# Designing a nanobody against LuxU

LuxU is a phosphorelay protein from Vibrio vulnificus. The site considered here is a helical face where nonpolar side chains lie among serines and glutamates.

Target sequence: MELLNQKKIASLTEEIGADNVPVLLEIFLSELESYLKVLCDATYSDKLVYLKDISHALKSSAASFGADALCHFAVEIDTRAKEGDALDETQDVVAMIDRLHQTQQAYLSWQANGF

Starting nanobody: EVQLVESGGGLVQPGGSLTLSCAASGSISGIYGEAWYRQAPGKKRELVAGIARDGSAVYMDSVKGRFTISRDNAKNSVYLQMNSLRAEDTAVYYCAAFLLHDGIKLYWGQGTLVTVSS

The two are predicted to dock like this:
């Protein structure tokens, strides 16, 4: 599962126009940073509820931007939450933090290389 | 379908200020983000500022420190506060909304004219 699906990014460019992609990408990266800030905040008391909520939101946003690995993990968490399976703060929250960070770094590297 | 209506444009002297407003109506639940663009005569439409659902903002370099984008979720409205206006800020300003519905769809308002002149 790719961190970035470059074919999906190219399809997005065709769909909405190349001039609009940079602002959408910055909005998406801002979404990811916002999630990281909450998940990494030691004083936040309901991280598992938050994890469930952002996983539901990420299914569509990550898919739209070609963040396939993040999307796949978000679908997995959302499915487990809907089936009533327990989520684990020491495993599932940490895994989401890692995936969010990996995805951010991949987009930043992609932008730096001029694509 | 989303409708966007801009207001607040007008004539202002260099160094002055204006606040633009963009009211959204219709099927607004799918709005992922909003942005302000501008188009000067004979030029391509360009991004001015964008805002995420959490209020995080992005700006083009030439407006950083002078312009502020914000959102009032209760009023379904987005604002652009423009300070220290310059002649090169003269343009038609357009509100845009990005929706996540089976891909990404882009909606535009009709535009509001800002003229910065002595």
């Amino acid at each position: 599962m790719e961190l970035l699906n470059q074919k999906k990014i190219a399809s997005l460019t065709e769909e909405i126009g190349a001039d609009n992609v940079p602002v959408l990408l910055e909005i998406f990266l801002s979404e990811l940073e916002s999630y990281l800030k909450v998940l990494c905040d030691a004083t936040y008391s309901d991280k598992l509820v938050y994890l469930k909520d952002i996983s539901h939101a990420l299914k569509s946003s990550a898919a739209s931007f070609g963040a396939d690995a993040l999307c796949h993990f978000a679908v997995e968490i959302d499915t487990r939450a809907k089936e009533g399976d327990a989520l684990d703060e020491t495993q599932d929250v940490v895994a989401m933090i890692d995936r969010l960070h990996q995805t951010q770094q991949a987009y930043l590297s992609w932008q730096a290389n001029g694509f | 379908e989303v409708q966007l209506v801009e207001s607040g444009g007008g004539l202002v002297q260099p160094g002055g200020s204006l606040t633009l407003s963009c009211a959204a109506s219709g099927s607004i639940s799918g709005i992922y983000g909003e942005a302000w663009y501008r188009q000067a005569p004979g030029k391509k439409r360009e991004l001015v500022a964008g805002i995420a659902r959490d209020g995080s903002a992005v700006y083009m370099d030439s407006v950083k420190g002078r312009f502020t984008i914000s959102r009032d979720n209760a009023k379904n409205s987005v604002y652009l506060q423009m300070n220290s206006l310059r002649a090169e800020d003269t343009a038609v300003y357009y509100c845009a909304a990005f929706l996540l519905h089976d891909g990404i769809k882009l909606y535009w308002g009709q535009g509001t004219l800002v003229t910065v002149s002595s």

Structures and outcomes alike are computed, so every verdict on binding is a prediction from a modelled interface, not a measurement. Residues are numbered sequentially along each chain, not by an antibody scheme. Every replacement is in the binder, and each mutant is compared with the baseline, the best design so far.

## CDR3 and the neighbouring loops

What do aspartate 102 to tyrosine and leucine 106 to serine do to affinity?

Prediction: They leave it about the same, and the baseline stays. In CDR3, neither residue at 102 makes steady contact. Binder Leu106 only grazes target Ile16 and Asn20, and serine still grazes Asn20, so there is apparently little to lose.

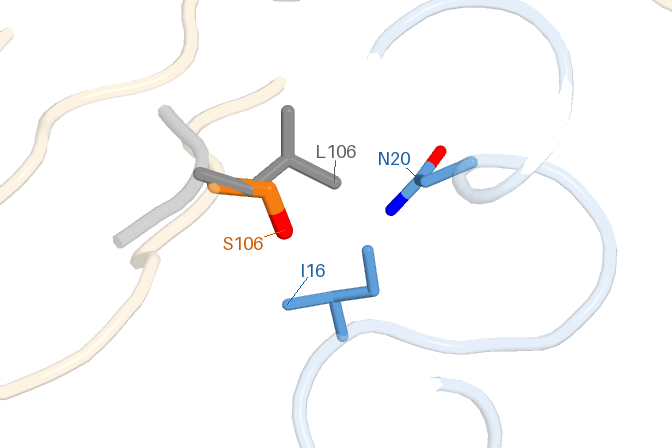
Leucine 106 (gray) to serine (orange), with target Ile16 and Asn20 (blue). Here and below, any dashes link polar atoms that lie close in one sampled model; the text counts only contacts that most of the models share.

If we introduce aspartate 54 to asparagine and leucine 100 to methionine, does binding go down?

Prediction: No, it goes up, and both replacements carry forward. In CDR2, position 54 loses its charge and shifts its hydrogen bonding from target Ser34 to Ser30. Binder Met100, like leucine, rests on target Ser60 and Ser61. A neutral amide may suit this acidic helix, or flexible methionine may fit better.

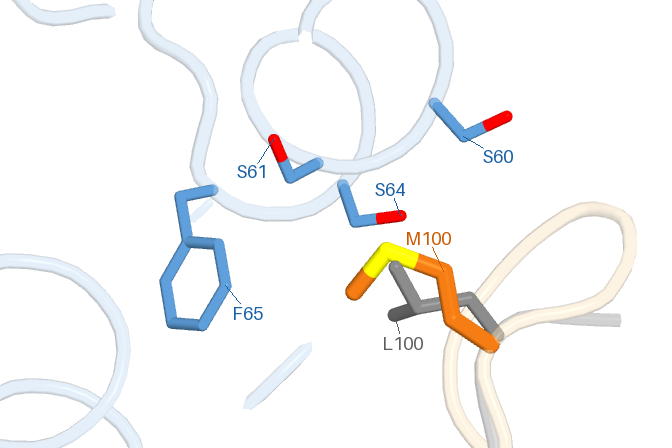
Leucine 100 to methionine, with target Ser60, Ser61, Ser64 and Phe65.

Where does a mutant with asparagine 54 to threonine and isoleucine 104 to tyrosine stand?

Prediction: Far behind the baseline. Binder Thr54 touches target Ser34 but loses the hydrogen bonds to Ser30. In CDR3, Tyr104 gives up target Leu24 and Phe65 and reaches toward Ser11 and Glu15, suggesting that the ring fits this nonpolar patch less well than isoleucine.

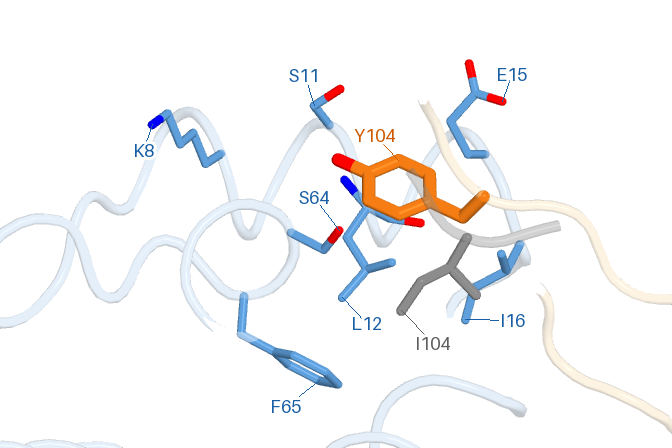
Isoleucine 104 to tyrosine, with target Ser11, Leu12, Glu15 and Phe65.

With serine 56 to leucine, phenylalanine 98 to isoleucine and leucine 106 to asparagine, would you call the binder stronger or weaker?

Prediction: Much weaker. In the baseline, binder Ser56 hydrogen-bonds to target Ser30, binder Phe98 covers target Val23, Leu24 and Ile27, and binder Leu106 meets target Asn20. The mutant cannot be placed reliably, so its contacts offer no explanation.

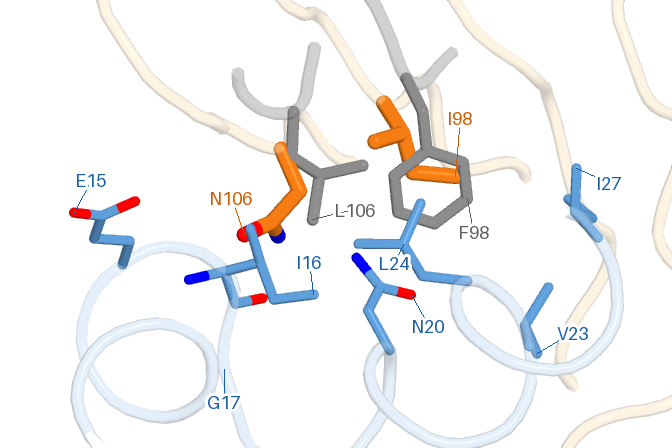
Phenylalanine 98 to isoleucine and leucine 106 to asparagine, with target Asn20, Val23, Leu24 and Ile27.

How do isoleucine 28 to threonine, methionine 100 to leucine and histidine 101 to arginine affect recognition?

Prediction: Recognition suffers. Binder positions 28 and 101 make no steady contact before or after, and 100 keeps target Ser60 and Ser61. These contacts explain little, although binder Phe98 slips off target Asn20 and Val23.

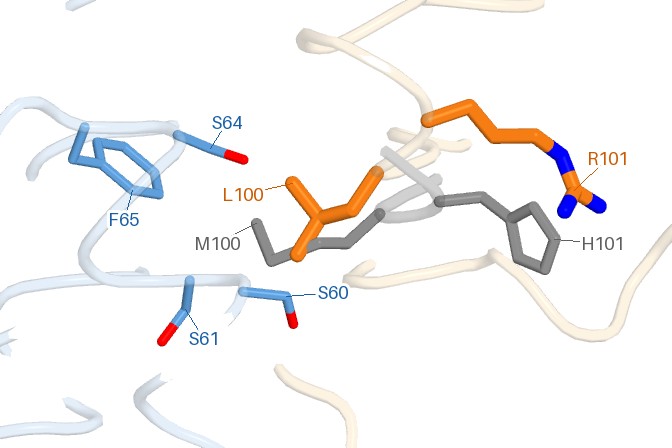
Methionine 100 to leucine and histidine 101 to arginine, with target Ser60 and Ser61.

## CDR1, CDR2 and the helix around target Ile27

What do alanine 52 to valine and valine 58 to isoleucine do to affinity?

Prediction: They raise it, and both join the baseline. Binder Val52 keeps target Ile27 and adds Glu31, while binder Ile58 keeps target Glu26 and adds Ile27. Slightly larger nonpolar side chains in CDR2 probably fill spare room along this helix.

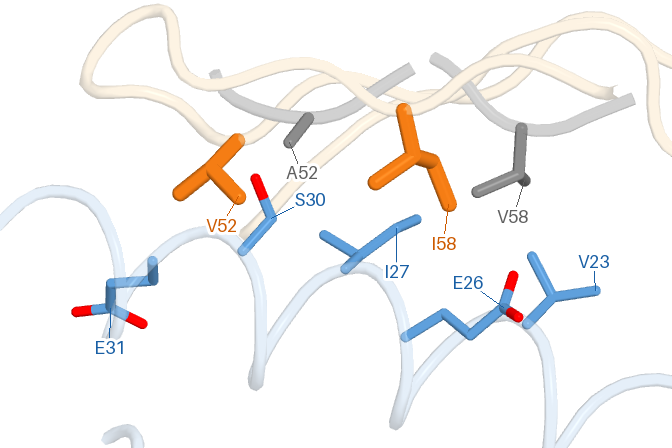
Alanine 52 to valine and valine 58 to isoleucine, with target Glu26, Ile27 and Glu31.

If we introduce glutamate 34 to threonine and serine 56 to alanine, does binding drop?

Prediction: No, it holds steady, and the baseline is unchanged. Binder position 34 loses a faint contact with target Ile27. Binder Ala56 still touches target Ser30, without serine's hydrogen bonds. New bonds from binder Arg53 to target Ser60 and the target Ala57 backbone may compensate.

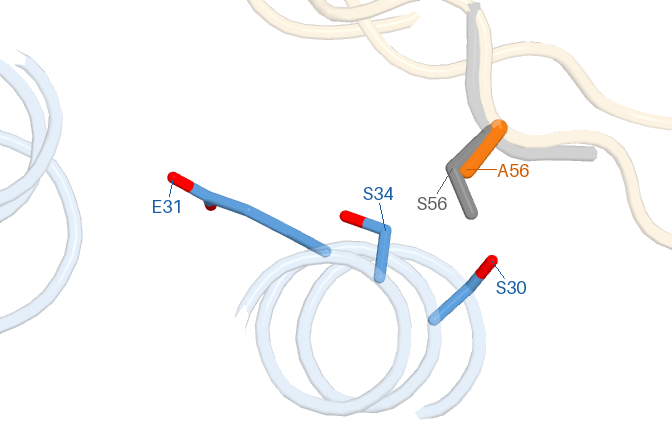
Serine 56 to alanine, with target Ser30, Glu31 and Ser34.

Where do tyrosine 32 to tryptophan and leucine 106 to tyrosine leave the binder?

Prediction: Far behind the baseline. In CDR1, Trp32 keeps the hydrogen bond to target Glu31 but loses Leu24. Binder Tyr106 loses target Asn20, as does framework Tyr37. The bulkier side chains may disturb the fit around them.

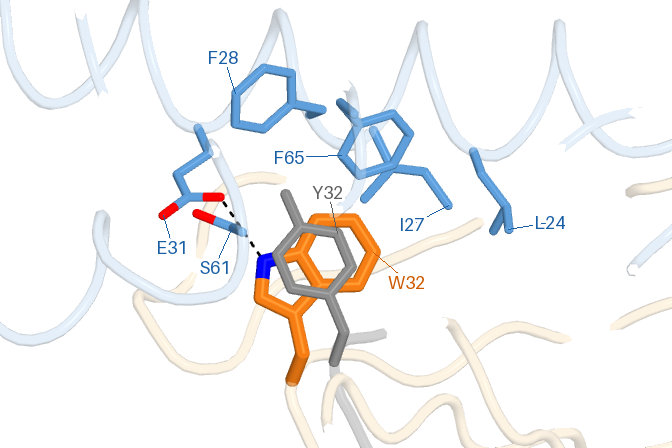
Tyrosine 32 to tryptophan, with target Leu24, Ile27, Glu31 and Phe65.

Would valine 52 to tryptophan, serine 56 to leucine and isoleucine 104 to asparagine make a stronger or weaker binder?

Prediction: Weaker. The binder shifts, and its Trp52 trades target Glu31 for Leu24. Binder Leu56 leaves target Ser30 for Ile27. Binder Asn104 hydrogen-bonds to target Ser64 but loses Ile16, Leu24 and Phe65, plausibly a poor exchange on a nonpolar patch.

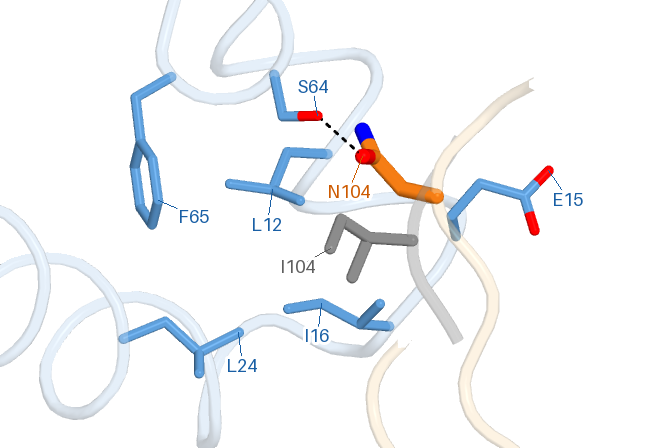
Isoleucine 104 to asparagine, with target Ile16, Leu24, Ser64 and Phe65.

What happens to recognition with isoleucine 58 to valine and glycine 103 to threonine?

Prediction: It suffers. Binder Thr103 hydrogen-bonds to target Glu15, which glycine hardly reaches. However, the shorter binder Val58 loses target Ile27, as does binder Tyr32. That lost packing may outweigh the new bond.

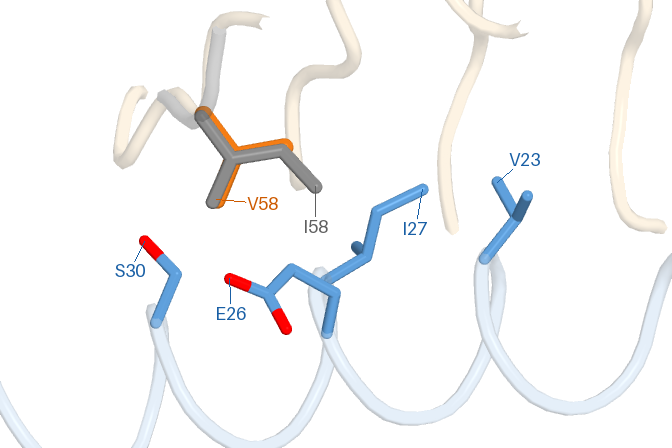
Isoleucine 58 to valine, with target Val23, Glu26, Ile27 and Ser30.

What do glycine 33 to alanine, serine 56 to alanine and alanine 57 to threonine do to affinity?

Prediction: They raise it, and all three carry forward. In CDR1, Ala33 sets a methyl against target Ile27, where glycine has no steady contact. Binder Ala56 again sheds its hydrogen bonds to target Ser30 as binder Arg53 gains its own, and binder position 57 still only brushes that serine. Since Ala56 also appears in a neutral mutant, Ala33 is a plausible contributor, though it is not tested alone.

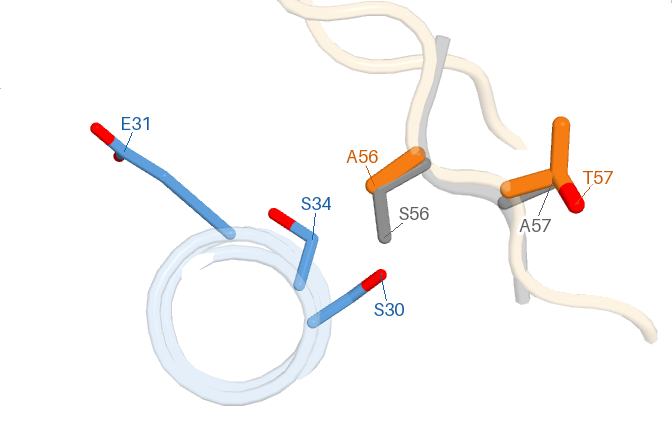
Serine 56 to alanine and alanine 57 to threonine, with target Ser30, Glu31 and Ser34.

## CDR3 and the surface around target Ile16

If we introduce phenylalanine 98 to tyrosine and glycine 103 to lysine, does binding go down?

Prediction: No, it holds steady, and neither is kept. Binder Tyr98 retains target Leu24 and Ile27 but loses Ile16 and Val23, while binder Lys103 leans on target Glu15. Keeping an aromatic ring may preserve enough packing.

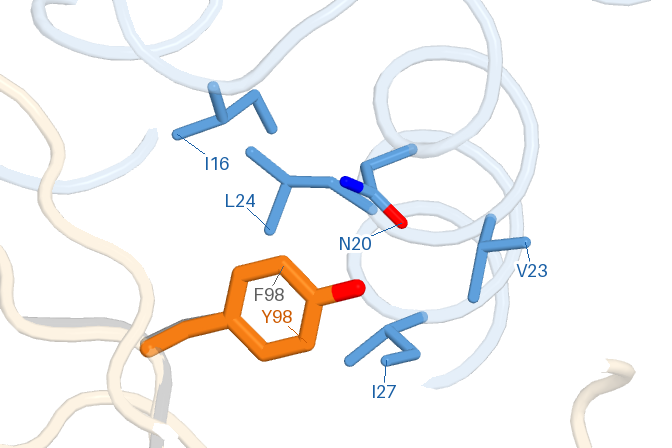
Phenylalanine 98 to tyrosine, with target Ile16, Val23, Leu24 and Ile27.

Where does a mutant with alanine 56 to glutamine and leucine 106 to glutamine stand?

Prediction: Far behind the baseline. Binder Gln56 adds a hydrogen bond to target Ser30, and binder Gln106 bonds to target Asn20 and the Ile16 backbone, where leucine simply packs. Meanwhile, binder Tyr32 and Phe98 lose target Leu24 and Val23, respectively. Polar groups must shed water to pair up, so the new bonds may not repay the lost packing.

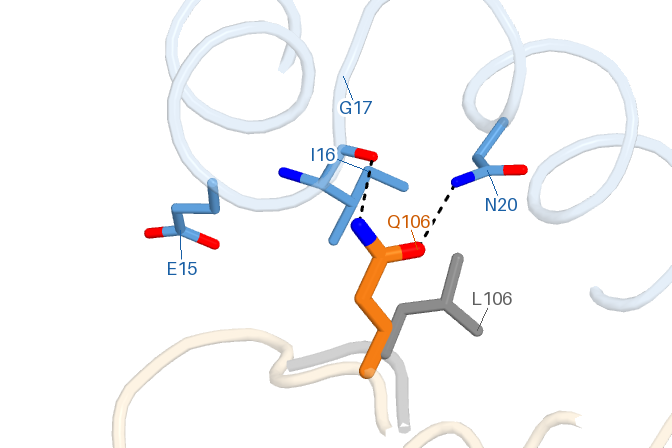
Leucine 106 to glutamine, with target Glu15, Ile16, Gly17 and Asn20.

With alanine 33 to methionine, arginine 53 to leucine and leucine 106 to serine, is the binder stronger or weaker?

Prediction: Much weaker. No trustworthy arrangement of the complex emerges, so any reason is tentative. Methionine may crowd target Ile27, and leucine cannot make arginine's side-chain hydrogen bonds. Binder Leu106 touches target Ile16 and Asn20, though serine is tolerated there in the first mutant.

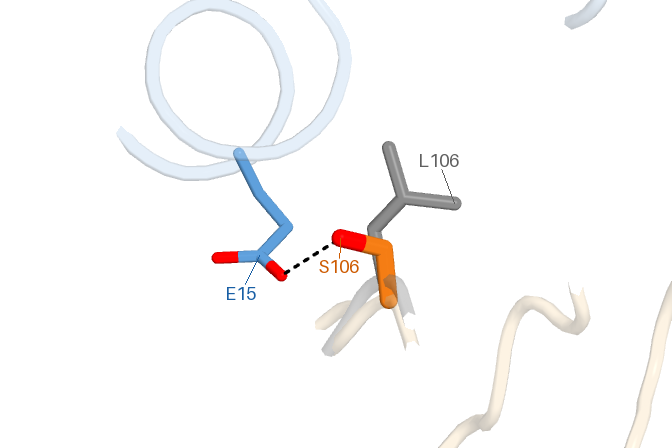
Leucine 106 to serine, with target Glu15 and the old binder laid onto the new pose.

## The surface around target Phe65 and Glu31

How do tyrosine 32 to isoleucine and isoleucine 104 to tyrosine affect recognition?

Prediction: Recognition suffers greatly. Binder Tyr32 spans target Leu24, Ile27, Phe28, Ser61 and Phe65 and hydrogen-bonds to Glu31, whereas isoleucine holds none of them. The binder shifts, and although its Tyr104 reaches target Leu24 and Phe65 this time, it loses Ile16 and the backbone bond to Glu15.

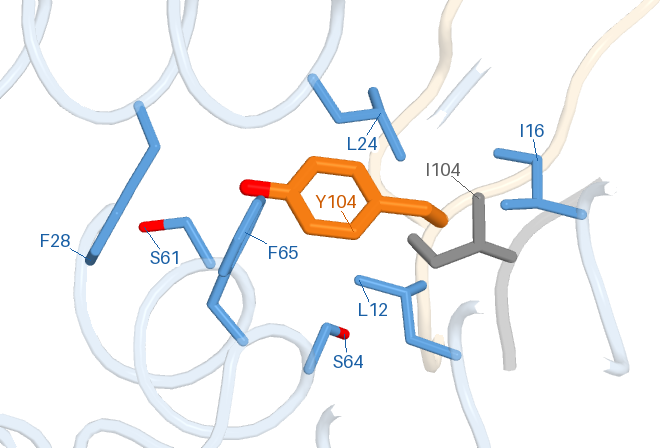
Isoleucine 104 to tyrosine, with target Leu12, Leu24, Ser61 and Phe65.

What do threonine 57 to serine and isoleucine 104 to lysine do to affinity?

Prediction: They reduce it sharply. Binder Ser57 gains a backbone hydrogen bond to target Ser30, but binder Lys104 loses all steady contact. A charged side chain is probably unwelcome among target Leu12, Ile16, Leu24 and Phe65, where isoleucine sits.

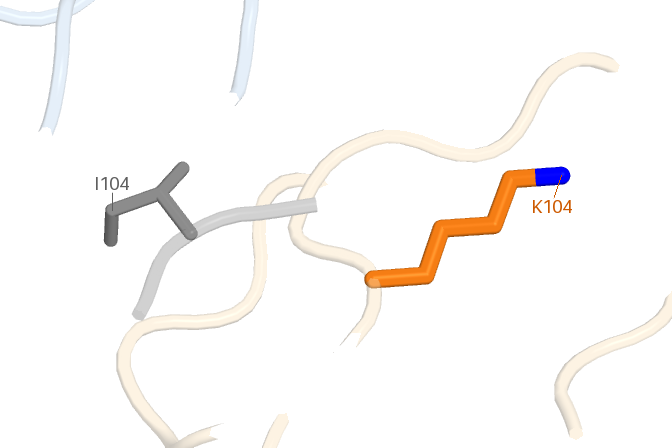
Isoleucine 104 to lysine, with the old binder laid onto the new pose and no target residue near enough to draw.

If we introduce tyrosine 32 to aspartate and threonine 57 to tyrosine, does binding go down?

Prediction: Yes, it drops. The binder moves, its Asp32 keeps only target Ile27, and its Tyr57 loses threonine's light touch on target Ser30. A short acid seems ill suited to covering nonpolar surface beside target Glu31.

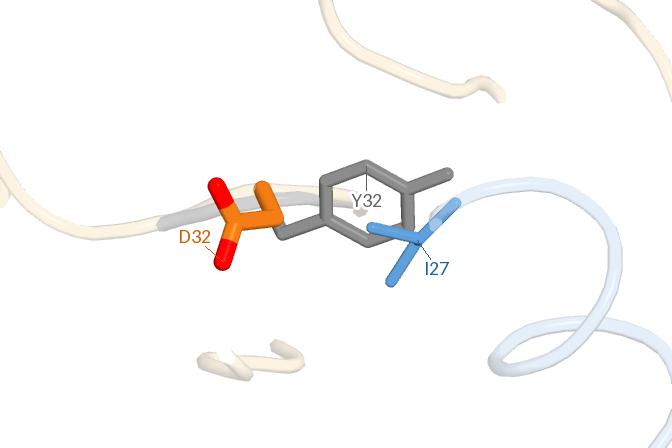
Tyrosine 32 to aspartate, with target Ile27 and the old binder laid onto the new pose.

Where do valine 52 to aspartate and methionine 100 to tyrosine leave the binder?

Prediction: Far behind the baseline. Binder Asp52 gives up target Ile27 and brings a negative charge close to Glu31. Binder Tyr100 keeps target Ser60, Ser61 and Ser64 and adds a hydrogen bond to the Ser61 backbone. Repulsion is the likelier cause, though the replacements are not separated.

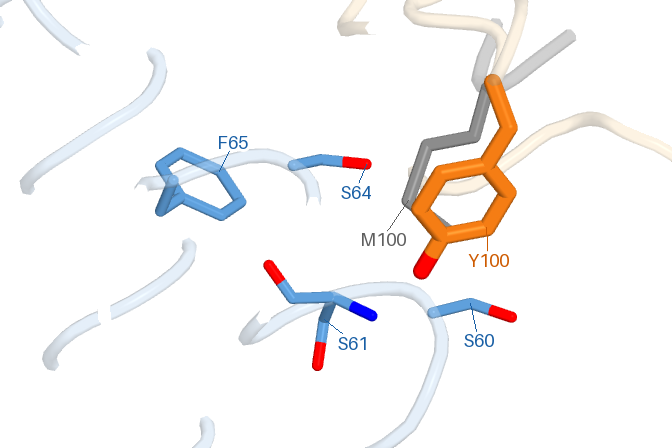
Methionine 100 to tyrosine, with target Ser60, Ser61, Ser64 and Phe65.

## The whole interface

The best design carries Ala33, Val52, Asn54, Ala56, Thr57, Ile58 and Met100. It is predicted to bind far better than the start, with a confidently modelled interface.

Final sequence: EVQLVESGGGLVQPGGSLTLSCAASGSISGIYAEAWYRQAPGKKRELVAGIVRNGATIYMDSVKGRFTISRDNAKNSVYLQMNSLRAEDTAVYYCAAFLMHDGIKLYWGQGTLVTVSS

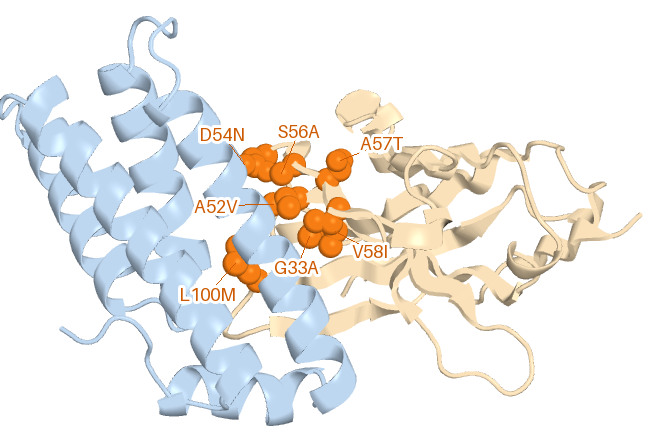
The final complex, with the target pale blue, the binder pale orange and side chains that differ from the start as orange spheres.

What does LuxU want from a binder? The predictions favor close nonpolar packing, carried by binder Tyr32, Phe98 and Ile104. Tyrosine suits position 32 by spanning two helices and bonding to target Glu31. An aromatic ring suits 98, over target Leu24 and Ile27, and a branched aliphatic side chain suits 104. Every mutant that replaces 32 or 104 falls behind, though always with other replacements present.

Around target Ile27, the predictions favor modest nonpolar side chains: binder Ala33, Val52 and Ile58. Near the target's serines, they favor binder Arg53 and neutral Asn54 for hydrogen bonding, a small residue at 56 and flexible Met100. Framework Tyr37 and Leu47, with binder Leu106, cover the edge around target Asn20 and Val23.

The predictions argue against charge at binder positions 32 and 104, an acid beside target Glu31, large side chains at binder positions 33, 52 and 56, and new hydrogen bonds bought at the cost of central packing.